The surface this nanobody covers is a short stretch of helix and the loops beside it, on a helix-turn-helix transcriptional regulator from Microbacterium. Every structure and outcome here is a computational prediction, and none comes from an assay.

The target sequence: MTERIPRNPRAALVDQWPDTPTSDPAGEAVRRFVLNLRDALGDRSVRAVARDAGLDERTIRHVLAGSVWPDLLTVSRLERAVGVNLYPGAN

The starting nanobody: EVQLVESGGGLVQAGGSLRLSCAASGSVSSDDRMGWYRQAPGKQRVVVASITSDGSAFYSNSVKGRFTISRDNAKNTVYLQMNSLKPEDTAVYYCWLRRPSDEAYWGQGTQVTVSS

Numbering runs sequentially along each chain, without an antibody scheme. At the outset, binder R33, S50, W96 and R98 gather around D39 on the target helix. CDR3 reaches toward target D19 and R38, while CDR2 and the adjoining framework lie against the loop carrying target V84. Each step modifies the best design so far, the parent.

The first swap is F58L in CDR2, where the phenylalanine rests against target N36, V84 and L86. With F58L introduced, predicted affinity rises sharply, and this becomes the parent. Leucine keeps N36 and V84 but gives up L86, while binder N61 moves its hydrogen bond from the backbone of target N85 to that of G83. A smaller hydrophobe may let this edge of the binder settle more comfortably.

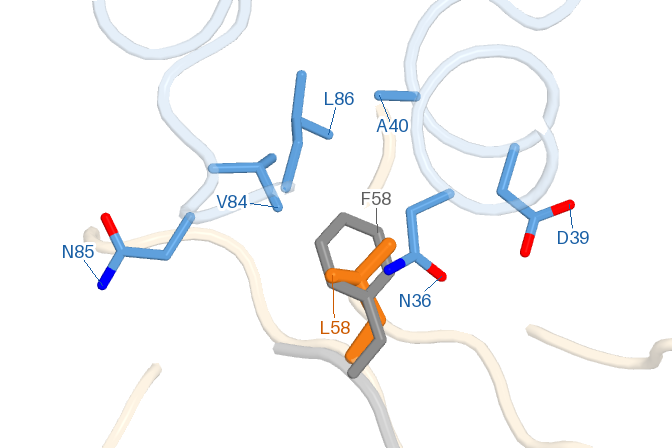
F58L beside target N36, V84 and L86, with the old side chain gray, the new one orange and target residues blue. These views use one predicted model apiece and draw its polar contacts as dashes; the text follows the consensus of the predictions, so the two can differ.

Next is S101K in CDR3, where the serine only grazes target D19 and R38. The mutant is expected to bind more avidly than the parent, and is carried forward. K101 hydrogen-bonds to D19 through its backbone, while binder P100 loses a backbone bond to R38. The loop probably shifts a little, and a positive charge near D19 may help, though no salt bridge appears.

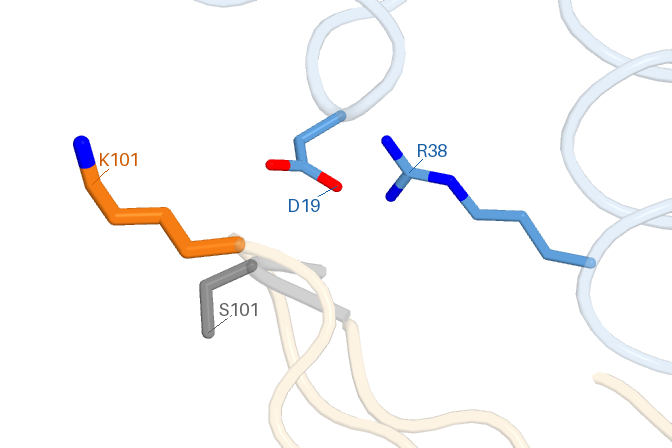
S101K with target D19 and R38.

P100Y replaces the neighbouring proline, which leans on target D19. In the model, this form grips less tightly and is dropped. Tyrosine keeps that contact and adds a hydrogen bond to target T20, but binder R98 loses its bonds to target R38 and D39, and binder R33 leaves target L35. The peripheral gain seems to come at the centre's expense.

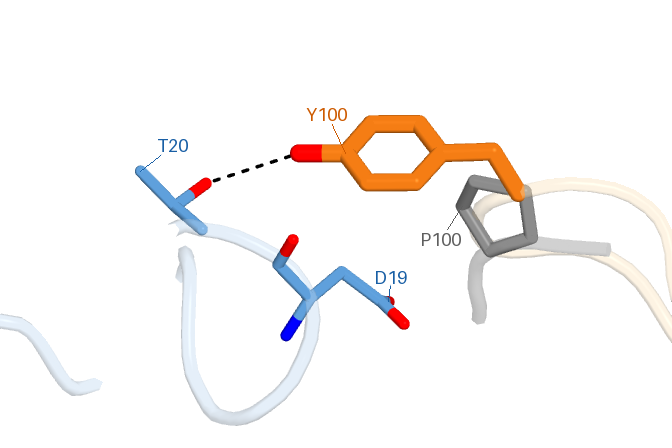
P100Y with target D19 and T20.

P100G instead removes the ring that meets target D19. This mutant is predicted to bind less avidly than the parent, so proline stays. Glycine makes a backbone hydrogen bond to target R38, but binder K101 loses its bond to D19, and binder R33 and D102 lose packing. Added flexibility may unsettle the loop.

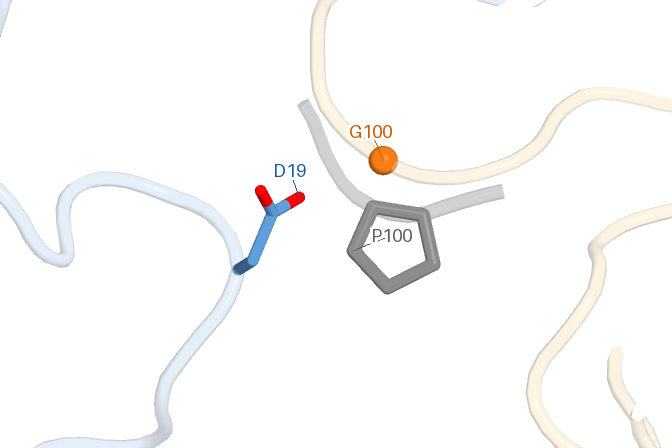
P100G beside target D19.

Back in CDR2, L58D puts a carboxylate where leucine touches target N36 and V84. The L58D form has a far weaker computed grip and is discarded. It cannot be placed reliably on the target, plausibly because burying a charge against valine is costly, especially near the acidic target D39.

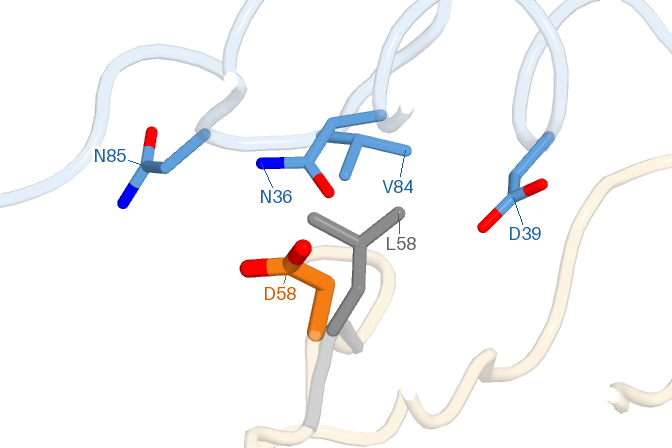
L58D laid onto the parent's pose, near target N36, D39 and V84.

L58M offers the same patch, target N36 and V84, an unbranched hydrophobe. With methionine introduced, modelled affinity falls, and leucine remains. Both contacts survive, so they do not explain the loss; perhaps the more flexible chain costs more to hold still.

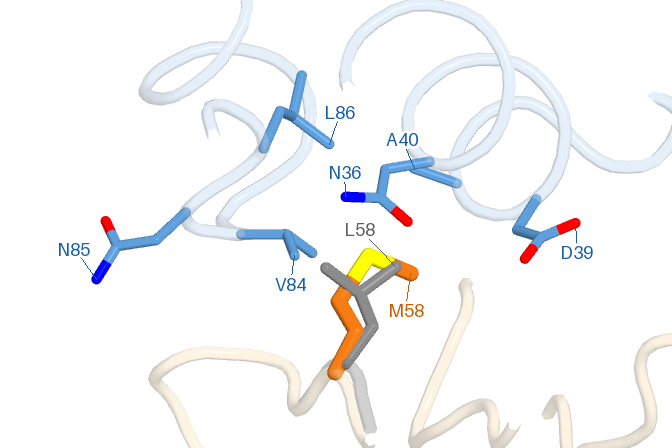
L58M with target N36, V84 and their neighbours.

R98N shortens a CDR3 arginine that lies against target R38, hydrogen-bonds to its backbone and forms a salt bridge with target D39. The mutant is expected to bind less avidly, and the parent stands. Asparagine only brushes those two residues, presumably lacking both the reach and the charge to hold them.

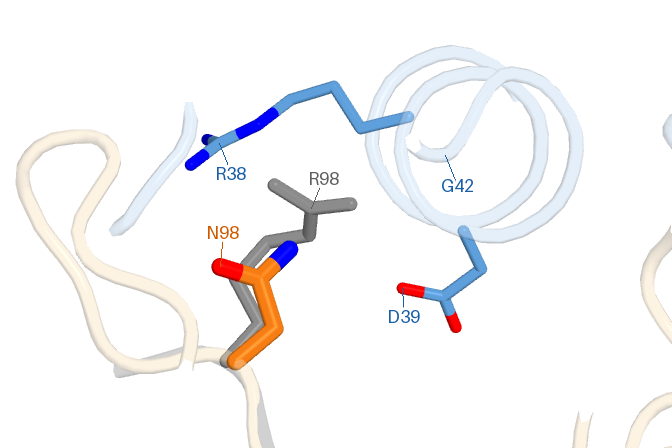
R98N with target R38, D39 and G42.

R98P trades that same arginine, with its hold on target R38 and D39, for proline. This form is predicted to grip far less tightly and is set aside. Proline hardly reaches D39, binder P100 and K101 both lose target D19, and binder R33 loses target L35. Beyond removing the charge, the constrained backbone probably distorts CDR3.

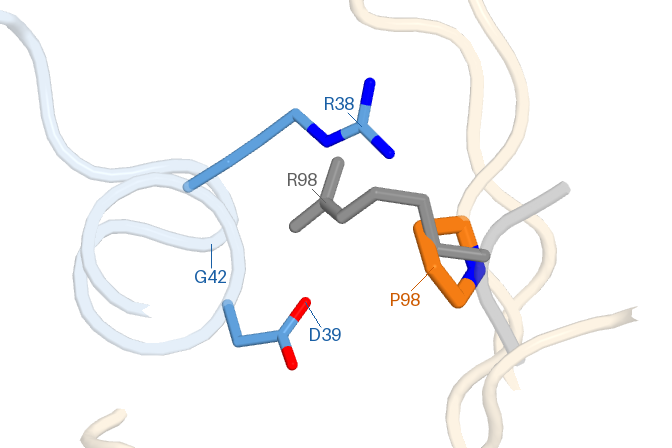
R98P with target R38, D39 and G42.

P100R puts a long, positive side chain in place of the proline resting on target D19. With this swap, computed affinity holds about steady, and the parent is retained. Arginine lies against D19 without forming a salt bridge, which may be why the complementary charge buys nothing.

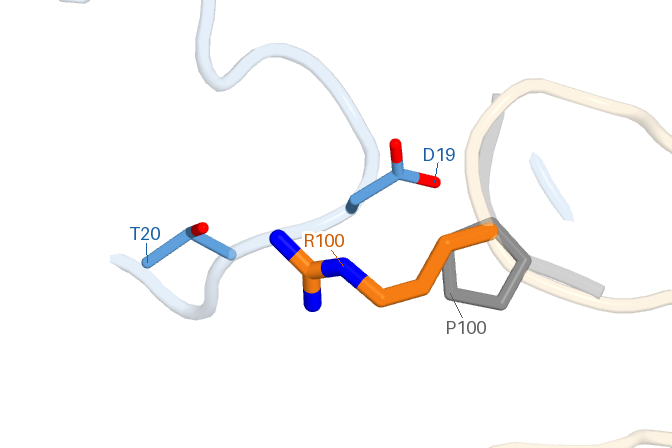
P100R with target D19 and T20.

The next step pairs W96N with P100H in CDR3, where the tryptophan contacts target D39 and the proline target D19. The double mutant is predicted to bind more avidly and becomes the parent. Histidine stays on D19, while N96 makes no lasting target contact. Binder Y37 now presses against D39 but loses its hydrogen bond to the backbone of target G42, and binder R98 loses its own to the backbone of target R38. Removing the indole may make room for Y37, but neither swap is tested alone, so the credit cannot be assigned.

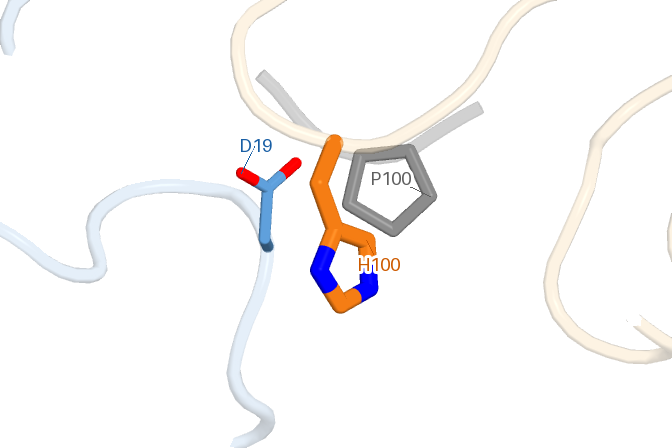
P100H beside target D19.

L58Y and Y59S come together in CDR2, where the leucine sits on target N36 and V84 and the tyrosine just skims V84. The modelled grip of this form is much weaker, and neither swap is kept. No dependable pose emerges. A ring at 58 is a reasonable suspect, given the first step, although losing Y59 could also disturb the binder.

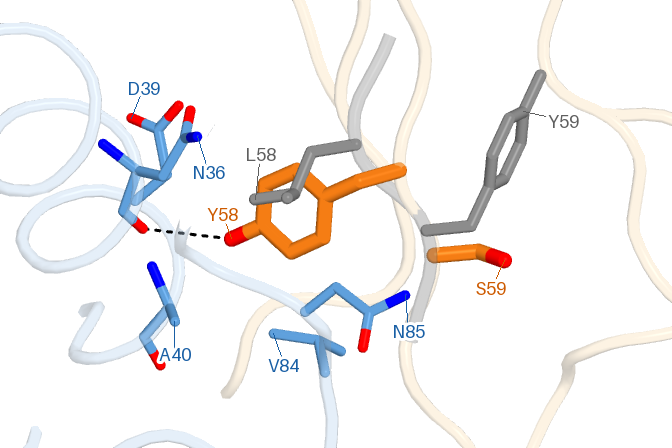
L58Y and Y59S with target N36, V84 and nearby residues.

R33E and D102F change two loops at once. In CDR1, R33 touches target L35, hydrogen-bonds to N36 and pairs with the charge of D39; in CDR3, D102 rests on target R38. With both introduced, predicted affinity falls steeply, and the pair is dropped. The binder has no convincing placement. Repulsion between E33 and target D39 is a likely cause, though the phenylalanine's share is unknown.

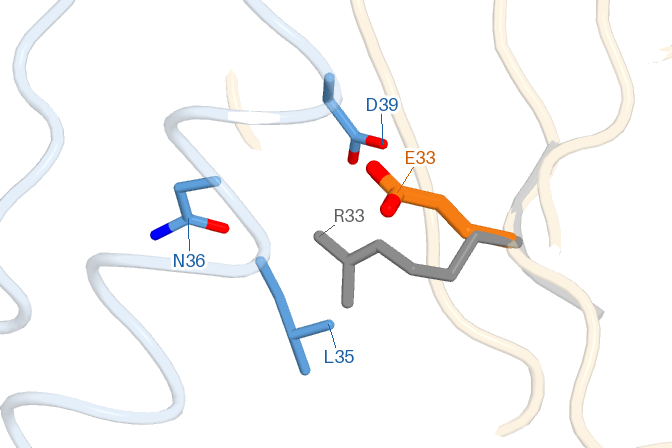
R33E laid onto the parent's pose, with target L35, N36 and D39.

R98E reverses the charge of the arginine that still lies along target R38 and pairs with D39. The mutant is expected to bind far less avidly, so arginine stays. The complex is too uncertain to read contacts from, but an acid facing D39 would plausibly turn attraction into repulsion.

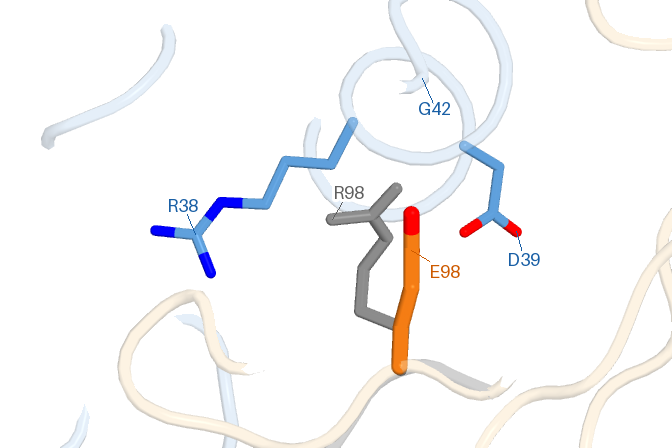
R98E laid onto the parent's pose, with target R38, D39 and G42.

L58F restores the original phenylalanine where leucine meets target N36 and V84. In the prediction, this form grips far less tightly, and leucine is kept. Its position on the target is now uncertain. The result mirrors the first step and suggests that an aromatic ring still fits poorly after the changes in CDR3.

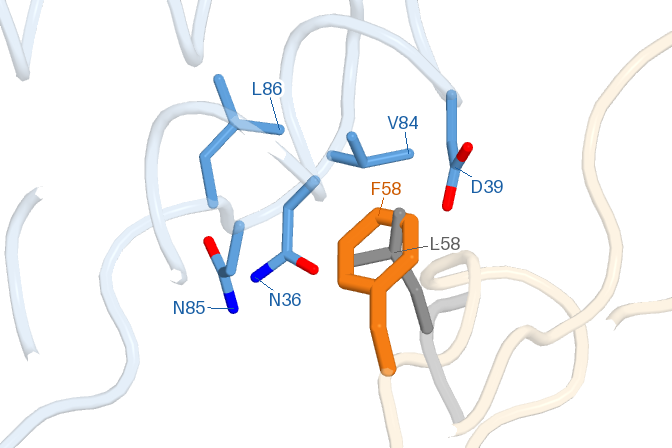
L58F with target N36, V84 and L86.

R33Q puts a neutral amide in place of the arginine engaging target L35, N36 and D39. With glutamine introduced, computed affinity drops sharply, and the parent stands. No trustworthy pose is found. Since this swap adds no negative charge, simply losing arginine's charge and reach appears enough to undermine the interface.

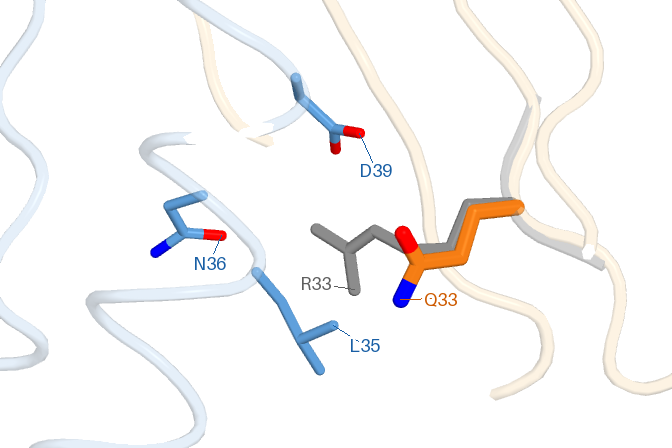
R33Q laid onto the parent's pose, with target L35, N36 and D39.

H100L exchanges the histidine lying on target D19 for an aliphatic side chain. The mutant is predicted to bind about as well as the parent, which keeps its histidine. Leucine also rests on D19, and binder D102 gains a salt bridge to target R38 without evident benefit. Position 100 seems to supply packing more than any particular chemistry.

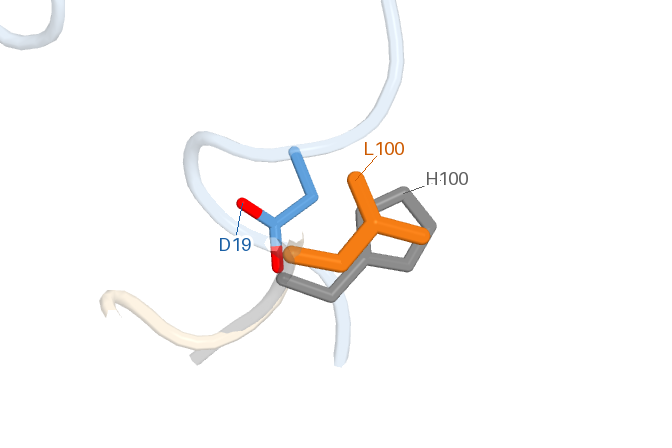
H100L beside target D19.

The best design therefore carries F58L, W96N, P100H and S101K. Its interface is modelled with confidence, and it is predicted to bind far better than the starting nanobody.

Its sequence: EVQLVESGGGLVQAGGSLRLSCAASGSVSSDDRMGWYRQAPGKQRVVVASITSDGSALYSNSVKGRFTISRDNAKNTVYLQMNSLKPEDTAVYYCNLRRHKDEAYWGQGTQVTVSS

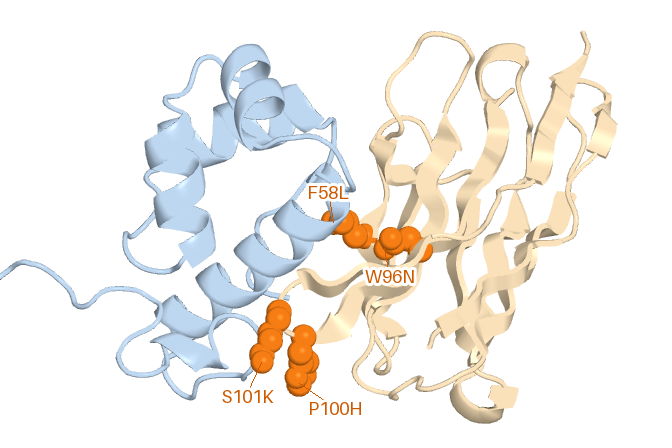
The whole final complex, with the target pale blue, the binder pale orange and side chains that differ from the start as orange spheres.

The predictions favor a binder organised around target D39, with arginines at 33 and 98 supplying salt bridges. Binder Y37, V47 and S50 complete that surround, while binder R45 pairs with target D43 and binder N61 bonds to target G83, although none of these is varied. At binder position 58, facing target N36 and V84, leucine is preferred to methionine and strongly preferred to phenylalanine or aspartate.

Near target D19, the models favor lysine at 101 and accept proline, arginine, histidine or leucine at 100, while tryptophan at 96 is dispensable, at least alongside H100. What they advise against is glycine or tyrosine at 100, a ring or an acid at 58, and giving up either arginine that holds target D39.